The surface of terpredoxin considered here is a mixed one, where the edge of a β-sheet meets a short helix and two loops. Terpredoxin is a small iron–sulfur protein from Pseudomonas that carries electrons. The binder is a nanobody, a single antibody domain that reaches its target mainly through three loops, CDR1 to CDR3.

Target, terpredoxin: MPRVVFIDEQSGEYAVDAQDGQSLMEVATQNGVPGIVAECGGSCVCATCRIEIEDAWVEIVGEANPDENDLLQSTGEPMTAGTRLSCQVFIDPSMDGLIVRVPLPA

Starting nanobody: QVQLQESGGGLVQPGGSLRLSCAASGSDLSNSYVGWYRQVPGKERELVATITPDGRPRFADSARGRFTISRGNAKNTVYLQMNNLKPEDTAVYYCWSLDVEESRYITWGQGTQVTVSS

Residues are numbered sequentially along each chain as shown, not by an antibody scheme. On the target, the strands contribute R3, V5, E13, A15, I99 and R101, the helix contributes D55, A56, W57, E59 and I60, and the loops add E54, S94, D96 and G97. Nonpolar patches therefore lie among both acidic and basic groups. Every structure and every ranking below was computed, and no experiment stands behind any of them. The starting design had no pose reliable enough to show its contacts. Each round was compared with the baseline, the best design so far.

### Round 1: T50E/Y105R

T50 lay in CDR2 and Y105 in CDR3; what either had touched could not be read. The double swap was predicted to bind more tightly than the start and became the baseline. E50 now hydrogen-bonded to the target's W57 and lay against G97, while R105 made no steady contact. The carboxylate of E50 offered W57 a polar partner, which may have helped, though the pair did not separate the two swaps.

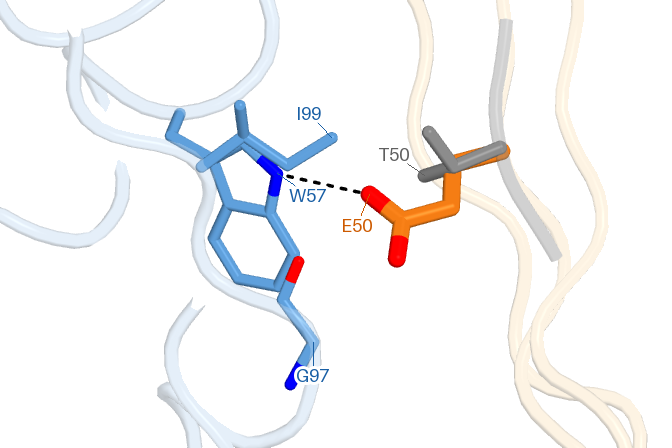
Close-up of T50E with the target's W57, G97 and I99; the old side chain is gray, the new one orange and the target blue. Each close-up shows one of several predicted models, with close polar atoms joined by dashes; the text follows the consensus of the predictions, so the two can differ.

### Round 2: R58K/L98D

In CDR2, R58 lay against the target's W57 and I60, formed a salt bridge with E59 and hydrogen-bonded to the backbone of A56. In CDR3, L98 rested on R3 and A15. With both replaced, the design was predicted to bind far more weakly, and the baseline stayed. No reliable contacts remained to be read. A charged aspartate may have suited the nonpolar contact with A15 poorly, but the lysine could also have contributed.

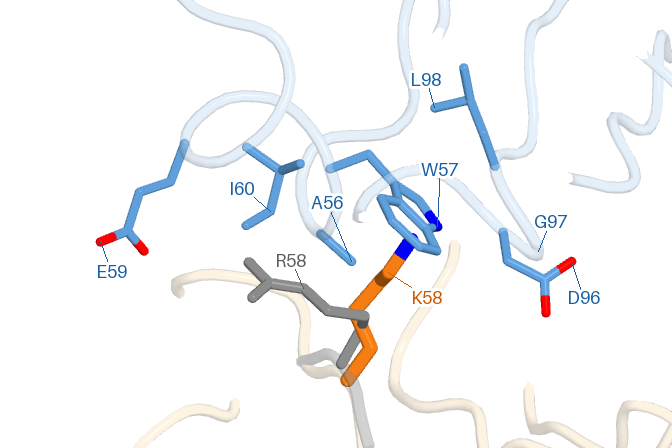
Close-up of R58K, laid onto the baseline's pose, with the target's A56, W57, E59 and I60.

### Round 3: Y33R/V100I/R104S

Y33, in CDR1, lay against the target's R3, D96 and G97 and hydrogen-bonded to D96. In CDR3, V100 hydrogen-bonded to R3 through its backbone, and R104 only grazed the strands around A15. The triple swap was predicted to bind much more weakly and was dropped. Its pose was too uncertain to interpret. Arginine lacks tyrosine's aromatic ring, a possible reason, but three changes came together.

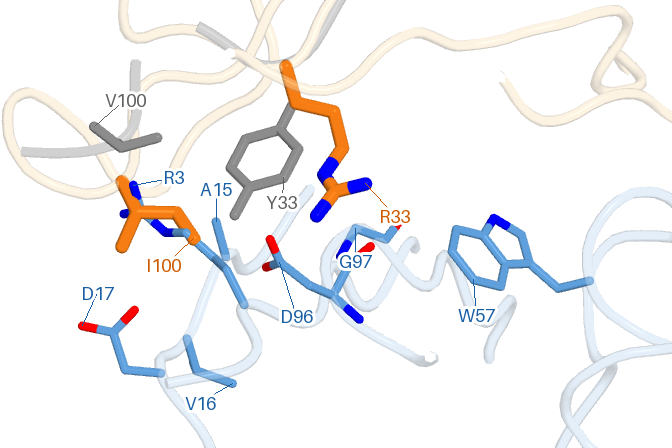
Close-up of Y33R and V100I, laid onto the baseline's pose, with the target's R3, A15, D96 and G97.

### Round 4: R58A/I106V

This round returned to R58, with its contacts along the helix, and paired it with I106 in CDR3, which touched the target's V5 and E13. Predicted binding was about as tight as before, so the baseline was kept. A58 still touched A56 and W57, and V106 still touched E13. E50 gained contact with W57, and the backbone of E102 gained a hydrogen bond to R3. These gains may have offset the lost salt bridge to E59.

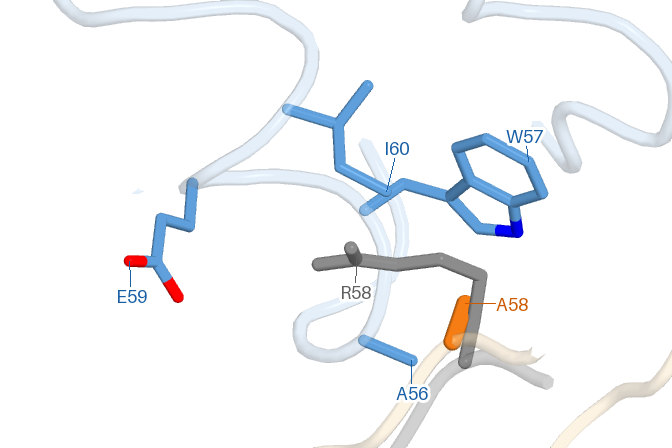
Close-up of R58A with the target's A56, W57, E59 and I60.

### Round 5: E50D/F59Y/I106L

E50 held its hydrogen bond to W57 and its contact with G97; F59, in CDR2, brushed A56; I106 sat on V5 and E13. Together the three swaps were predicted to weaken binding greatly, and the baseline did not change. No dependable contacts survived in the model. Aspartate keeps the charge on a shorter side chain, which may not have reached W57, though the other two swaps cannot be excluded.

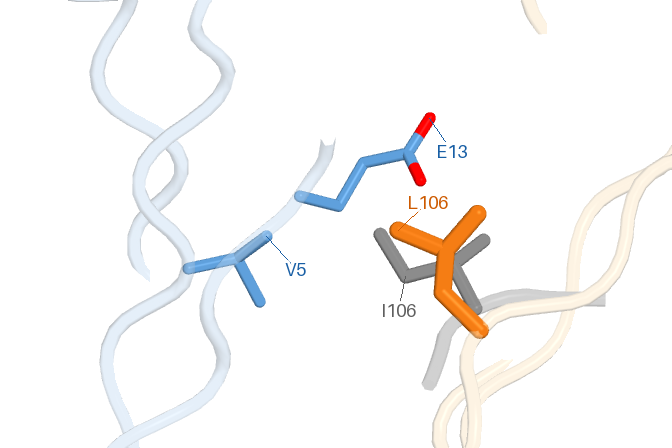
Close-up of I106L, laid onto the baseline's pose, with the target's V5 and E13.

### Round 6: R58Y/L98Y/I106Y

Three tyrosines went in at once, replacing R58 on the helix, L98 on R3 and A15, and I106 on V5 and E13. A far weaker binder was predicted, and the baseline carried on. The model gave no trustworthy contacts. Tyrosine is much bulkier than leucine or isoleucine, so the CDR3 positions may have lacked room, but the round could not show which swap mattered.

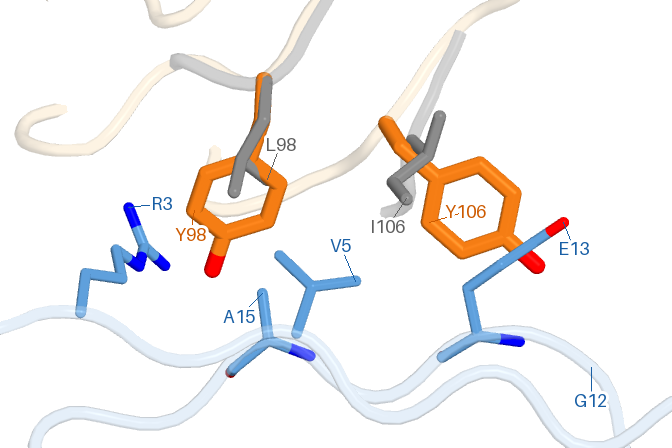
Close-up of I106Y and L98Y, laid onto the baseline's pose, with the target's R3, V5, E13 and A15.

### Round 7: I106V

Here I106, resting on V5 and E13, was changed alone. The prediction barely moved: binding was expected to be about equally tight, and the baseline stayed. V106 kept E13 but lost V5, while the backbones of E102 and S103 gained hydrogen bonds to R3 and to the backbone of A15. Valine is nonpolar like isoleucine, only smaller, which probably explains the tolerance.

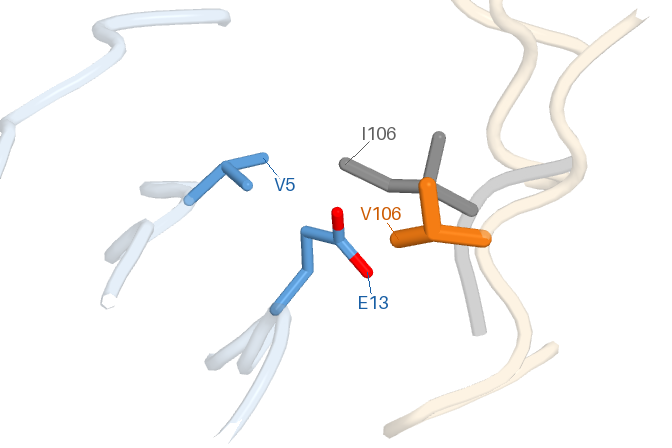
Close-up of I106V with the target's V5 and E13.

### Round 8: Y33H

Y33, with its contacts to R3, D96 and G97 and its hydrogen bond to D96, was swapped alone for histidine. Binding was predicted to be far weaker, so the tyrosine remained in the baseline. No contact of H33 could be read with confidence. Histidine is aromatic but smaller and has no hydroxyl, so it may not have replaced both of tyrosine's roles.

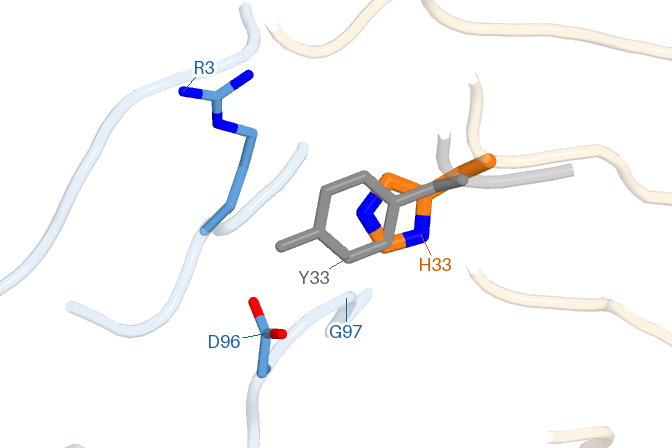
Close-up of Y33H with the target's R3, D96 and G97.

### Round 9: R58S

R58 still carried its salt bridge to E59, its hydrogen bond to the backbone of A56 and its contacts with W57 and I60. Serine in its place left predicted binding about as tight, and the baseline was unchanged. S58 made only light contact with A56, W57 and I60. The contacts alone do not explain why so much could be lost at so little cost.

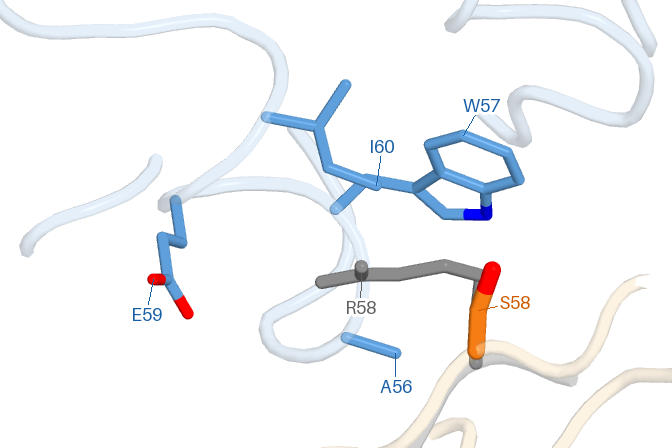
Close-up of R58S with the target's A56, W57, E59 and I60.

### Round 10: R58I

The same arginine, with the same contacts, was next exchanged for isoleucine. This design was predicted to bind more tightly and became the new baseline. I58 lay against A56, W57 and I60. Elsewhere, R56 gained a hydrogen bond to the backbone of S94 and A60 a contact with A56, although D61 came near the like-charged E59. A nonpolar side chain probably matched this nonpolar part of the helix better than a charged one.

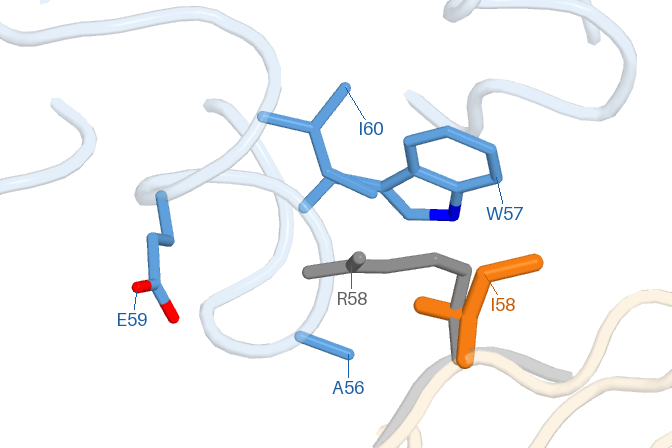
Close-up of R58I with the target's A56, W57, E59 and I60.

### Round 11: Y33D

Y33 again touched R3, D96 and G97 and hydrogen-bonded to D96; aspartate was the only change. Predicted binding fell sharply, and the baseline held. No pose was firm enough to show new contacts. Besides losing the aromatic ring, the swap set a negative charge where the tyrosine had met D96, and repulsion is a likely reason.

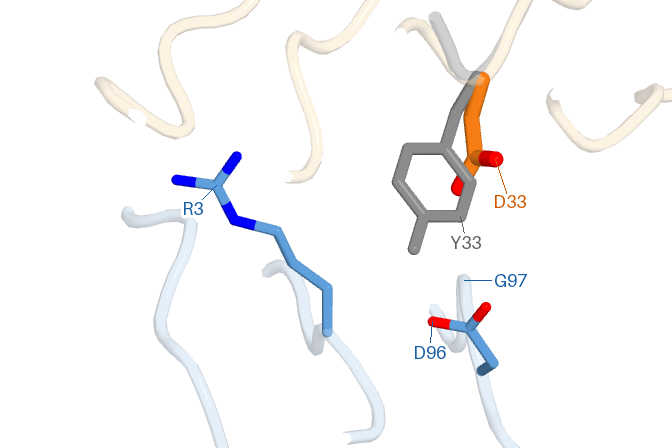
Close-up of Y33D, laid onto the baseline's pose, with the target's R3, D96 and G97.

### Round 12: Y33L

Leucine then replaced Y33, whose contacts were those of the previous round. The variant was predicted to bind much more weakly, leaving the baseline in place. Again its contacts could not be read reliably. Leucine is nonpolar and could not have kept the side chain's hydrogen bond to D96, which may account for the loss.

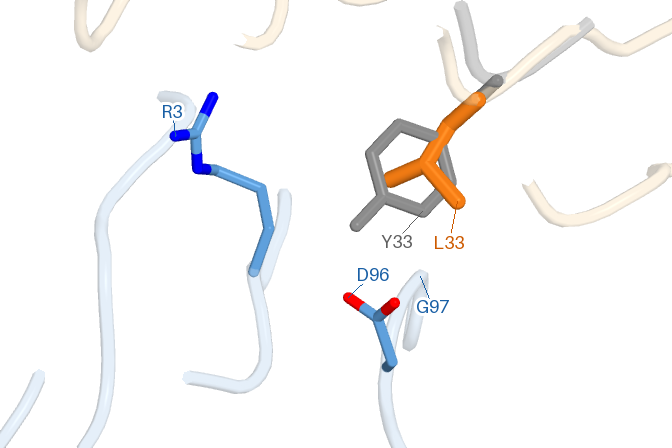
Close-up of Y33L with the target's R3, D96 and G97.

### Round 13: L29I/V100N/S103Q

L29, in CDR1, made no steady contact, while V100 and S103 in CDR3 each hydrogen-bonded to R3 through the backbone. With all three swapped, the design was predicted to bind more tightly, and it became the baseline. I29 still touched nothing steadily, N100 only grazed R3, and Q103 kept its backbone hydrogen bond. Elsewhere, D99 gained a salt bridge with R3, E50 a contact with W57, and W108 one with E13. The pairing of opposite charges at R3 may have helped, but no single swap can be credited.

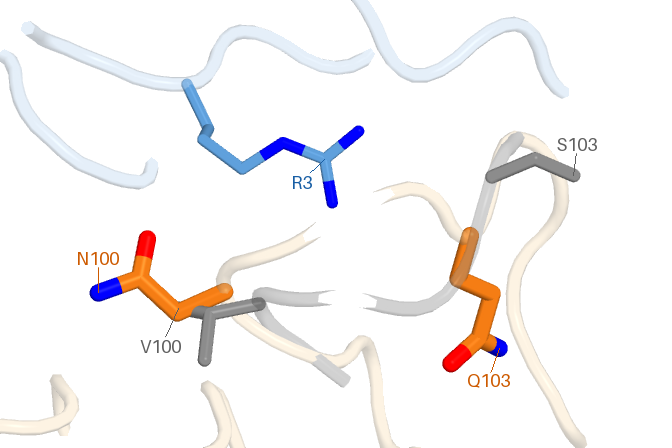
Close-up of S103Q and V100N with the target's R3.

### Round 14: I58H/I106H

Two isoleucines were exchanged for histidine: I58, on A56, W57 and I60, and I106, on V5 and E13. Far weaker binding was predicted, and the baseline remained. The model no longer offered a believable set of contacts. Histidine is more polar than isoleucine and probably suited these nonpolar contacts less well, though the two positions were not tested apart.

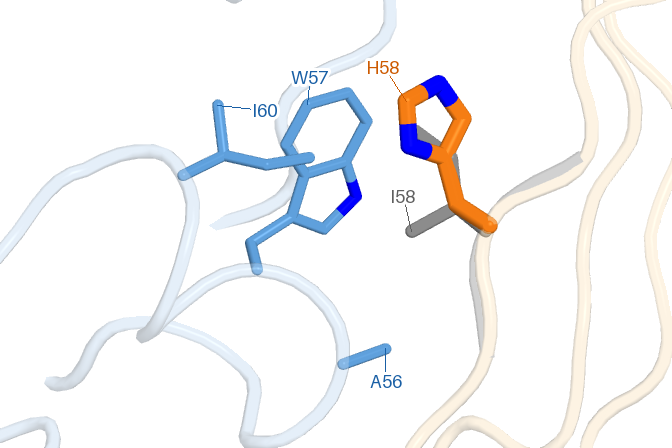
Close-up of I58H, laid onto the baseline's pose, with the target's A56, W57 and I60.

### Round 15: E50T

E50 hydrogen-bonded to W57 and lay against W57 and G97; threonine, the residue of the starting design, was put back alone. The result was predicted to bind far more weakly, so glutamate stayed. T50 made no steady contact, although L98 gained one with R3. Threonine is shorter and uncharged, and it probably could not replace the glutamate's hold on W57.

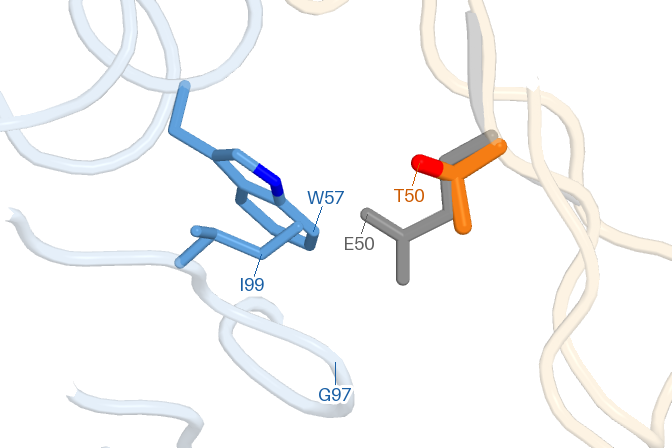
Close-up of E50T with the target's W57, G97 and I99.

### Round 16: N100P/R105K/I106V

N100 grazed R3, R105 grazed G12 and E13, and I106 sat on V5 and E13. The combination was predicted to bind more weakly, and the baseline stood. P100 and K105 touched nothing steadily, while V106 kept E13. L98 gained contact with R3, but D99 lost both its salt bridge and its backbone hydrogen bond to R3, and E50 lost its contact with W57. Losing the charge pair at R3 is a plausible cause, whichever swap led to it.

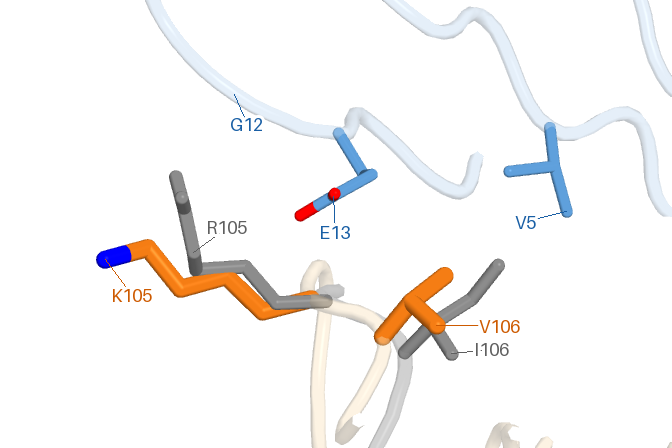
Close-up of I106V and R105K with the target's V5, G12 and E13.

### Round 17: E50M/R56H/Q103E

E50 held W57 and G97, R56 hydrogen-bonded to the backbone of S94 and lay against it, and Q103 hydrogen-bonded to R3 through its backbone. Once all three were swapped, weaker binding was predicted, and the baseline was not replaced. M50 kept its contacts with W57 and G97 but not the hydrogen bond; H56 and E103 made no steady contact. L98, E101 and R104 gained contacts with R3, while Y37 lost E54 and A60 lost A56. Fewer polar links may explain the result, without singling out one swap.

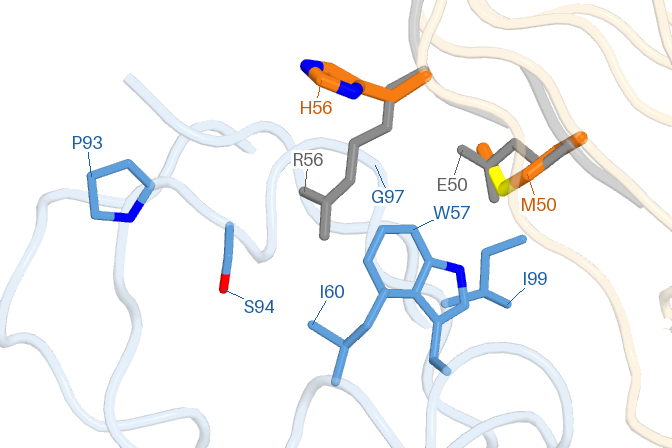
Close-up of E50M and R56H with the target's W57, S94 and G97.

### The best design and what the target favors

The design from round 13 remained the best, and it was predicted to bind far more tightly than the start, through an interface modelled with moderate confidence.

Final nanobody: QVQLQESGGGLVQPGGSLRLSCAASGSDISNSYVGWYRQVPGKERELVAEITPDGRPIFADSARGRFTISRGNAKNTVYLQMNNLKPEDTAVYYCWSLDNEEQRRITWGQGTQVTVSS

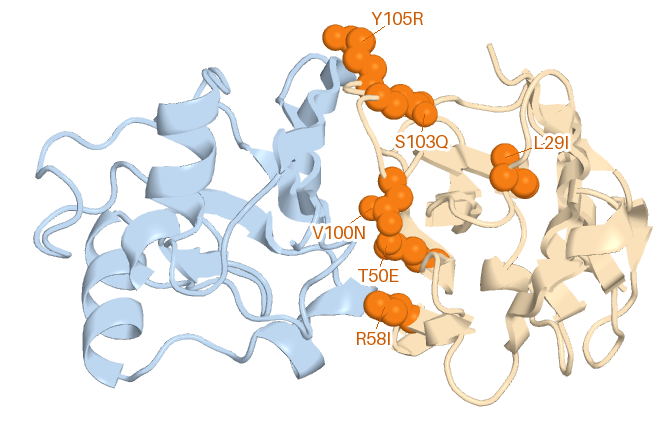
The whole final complex, with the target pale blue, the binder pale orange and the side chains that differ from the start as orange spheres.

The predictions favored a binder that matched each part of this mixed surface in kind. Position 33 was the strictest: tyrosine, at R3, D96 and G97, could not be replaced by histidine, aspartate or leucine without a large predicted loss, and arginine fared no better in a combination. An aromatic ring with a hydroxyl appeared to be needed there. Position 50 called for glutamate, to hydrogen-bond to W57. Threonine alone was far worse, and aspartate and methionine appeared only in weaker combinations.

Facing A56, W57 and I60, position 58 favored a nonpolar side chain of isoleucine's size. Arginine and serine ranked about equally below it, as did alanine when paired with I106V. Lysine, tyrosine and histidine appeared only in combinations that fared far worse. Position 106, near V5 and E13, accepted isoleucine or valine; leucine, tyrosine and histidine are doubtful there, though never tested alone. Leucine at 98 deserves keeping for similar reasons, with the same doubt about aspartate and tyrosine.

R3 was best met by the acidic D99 and by backbone hydrogen bonds from CDR3, including one from position 103 that both serine and glutamine allowed. R56, reaching S94, also seems worth keeping, though histidine was tried there only in company. Outside the loops, Y37 and L47 met E54, and E44 formed a salt bridge with R101; none of these was varied. What the predictions advise against is a negative charge beside D96, loss of the glutamate at W57, and polar or bulky replacements on the nonpolar patches.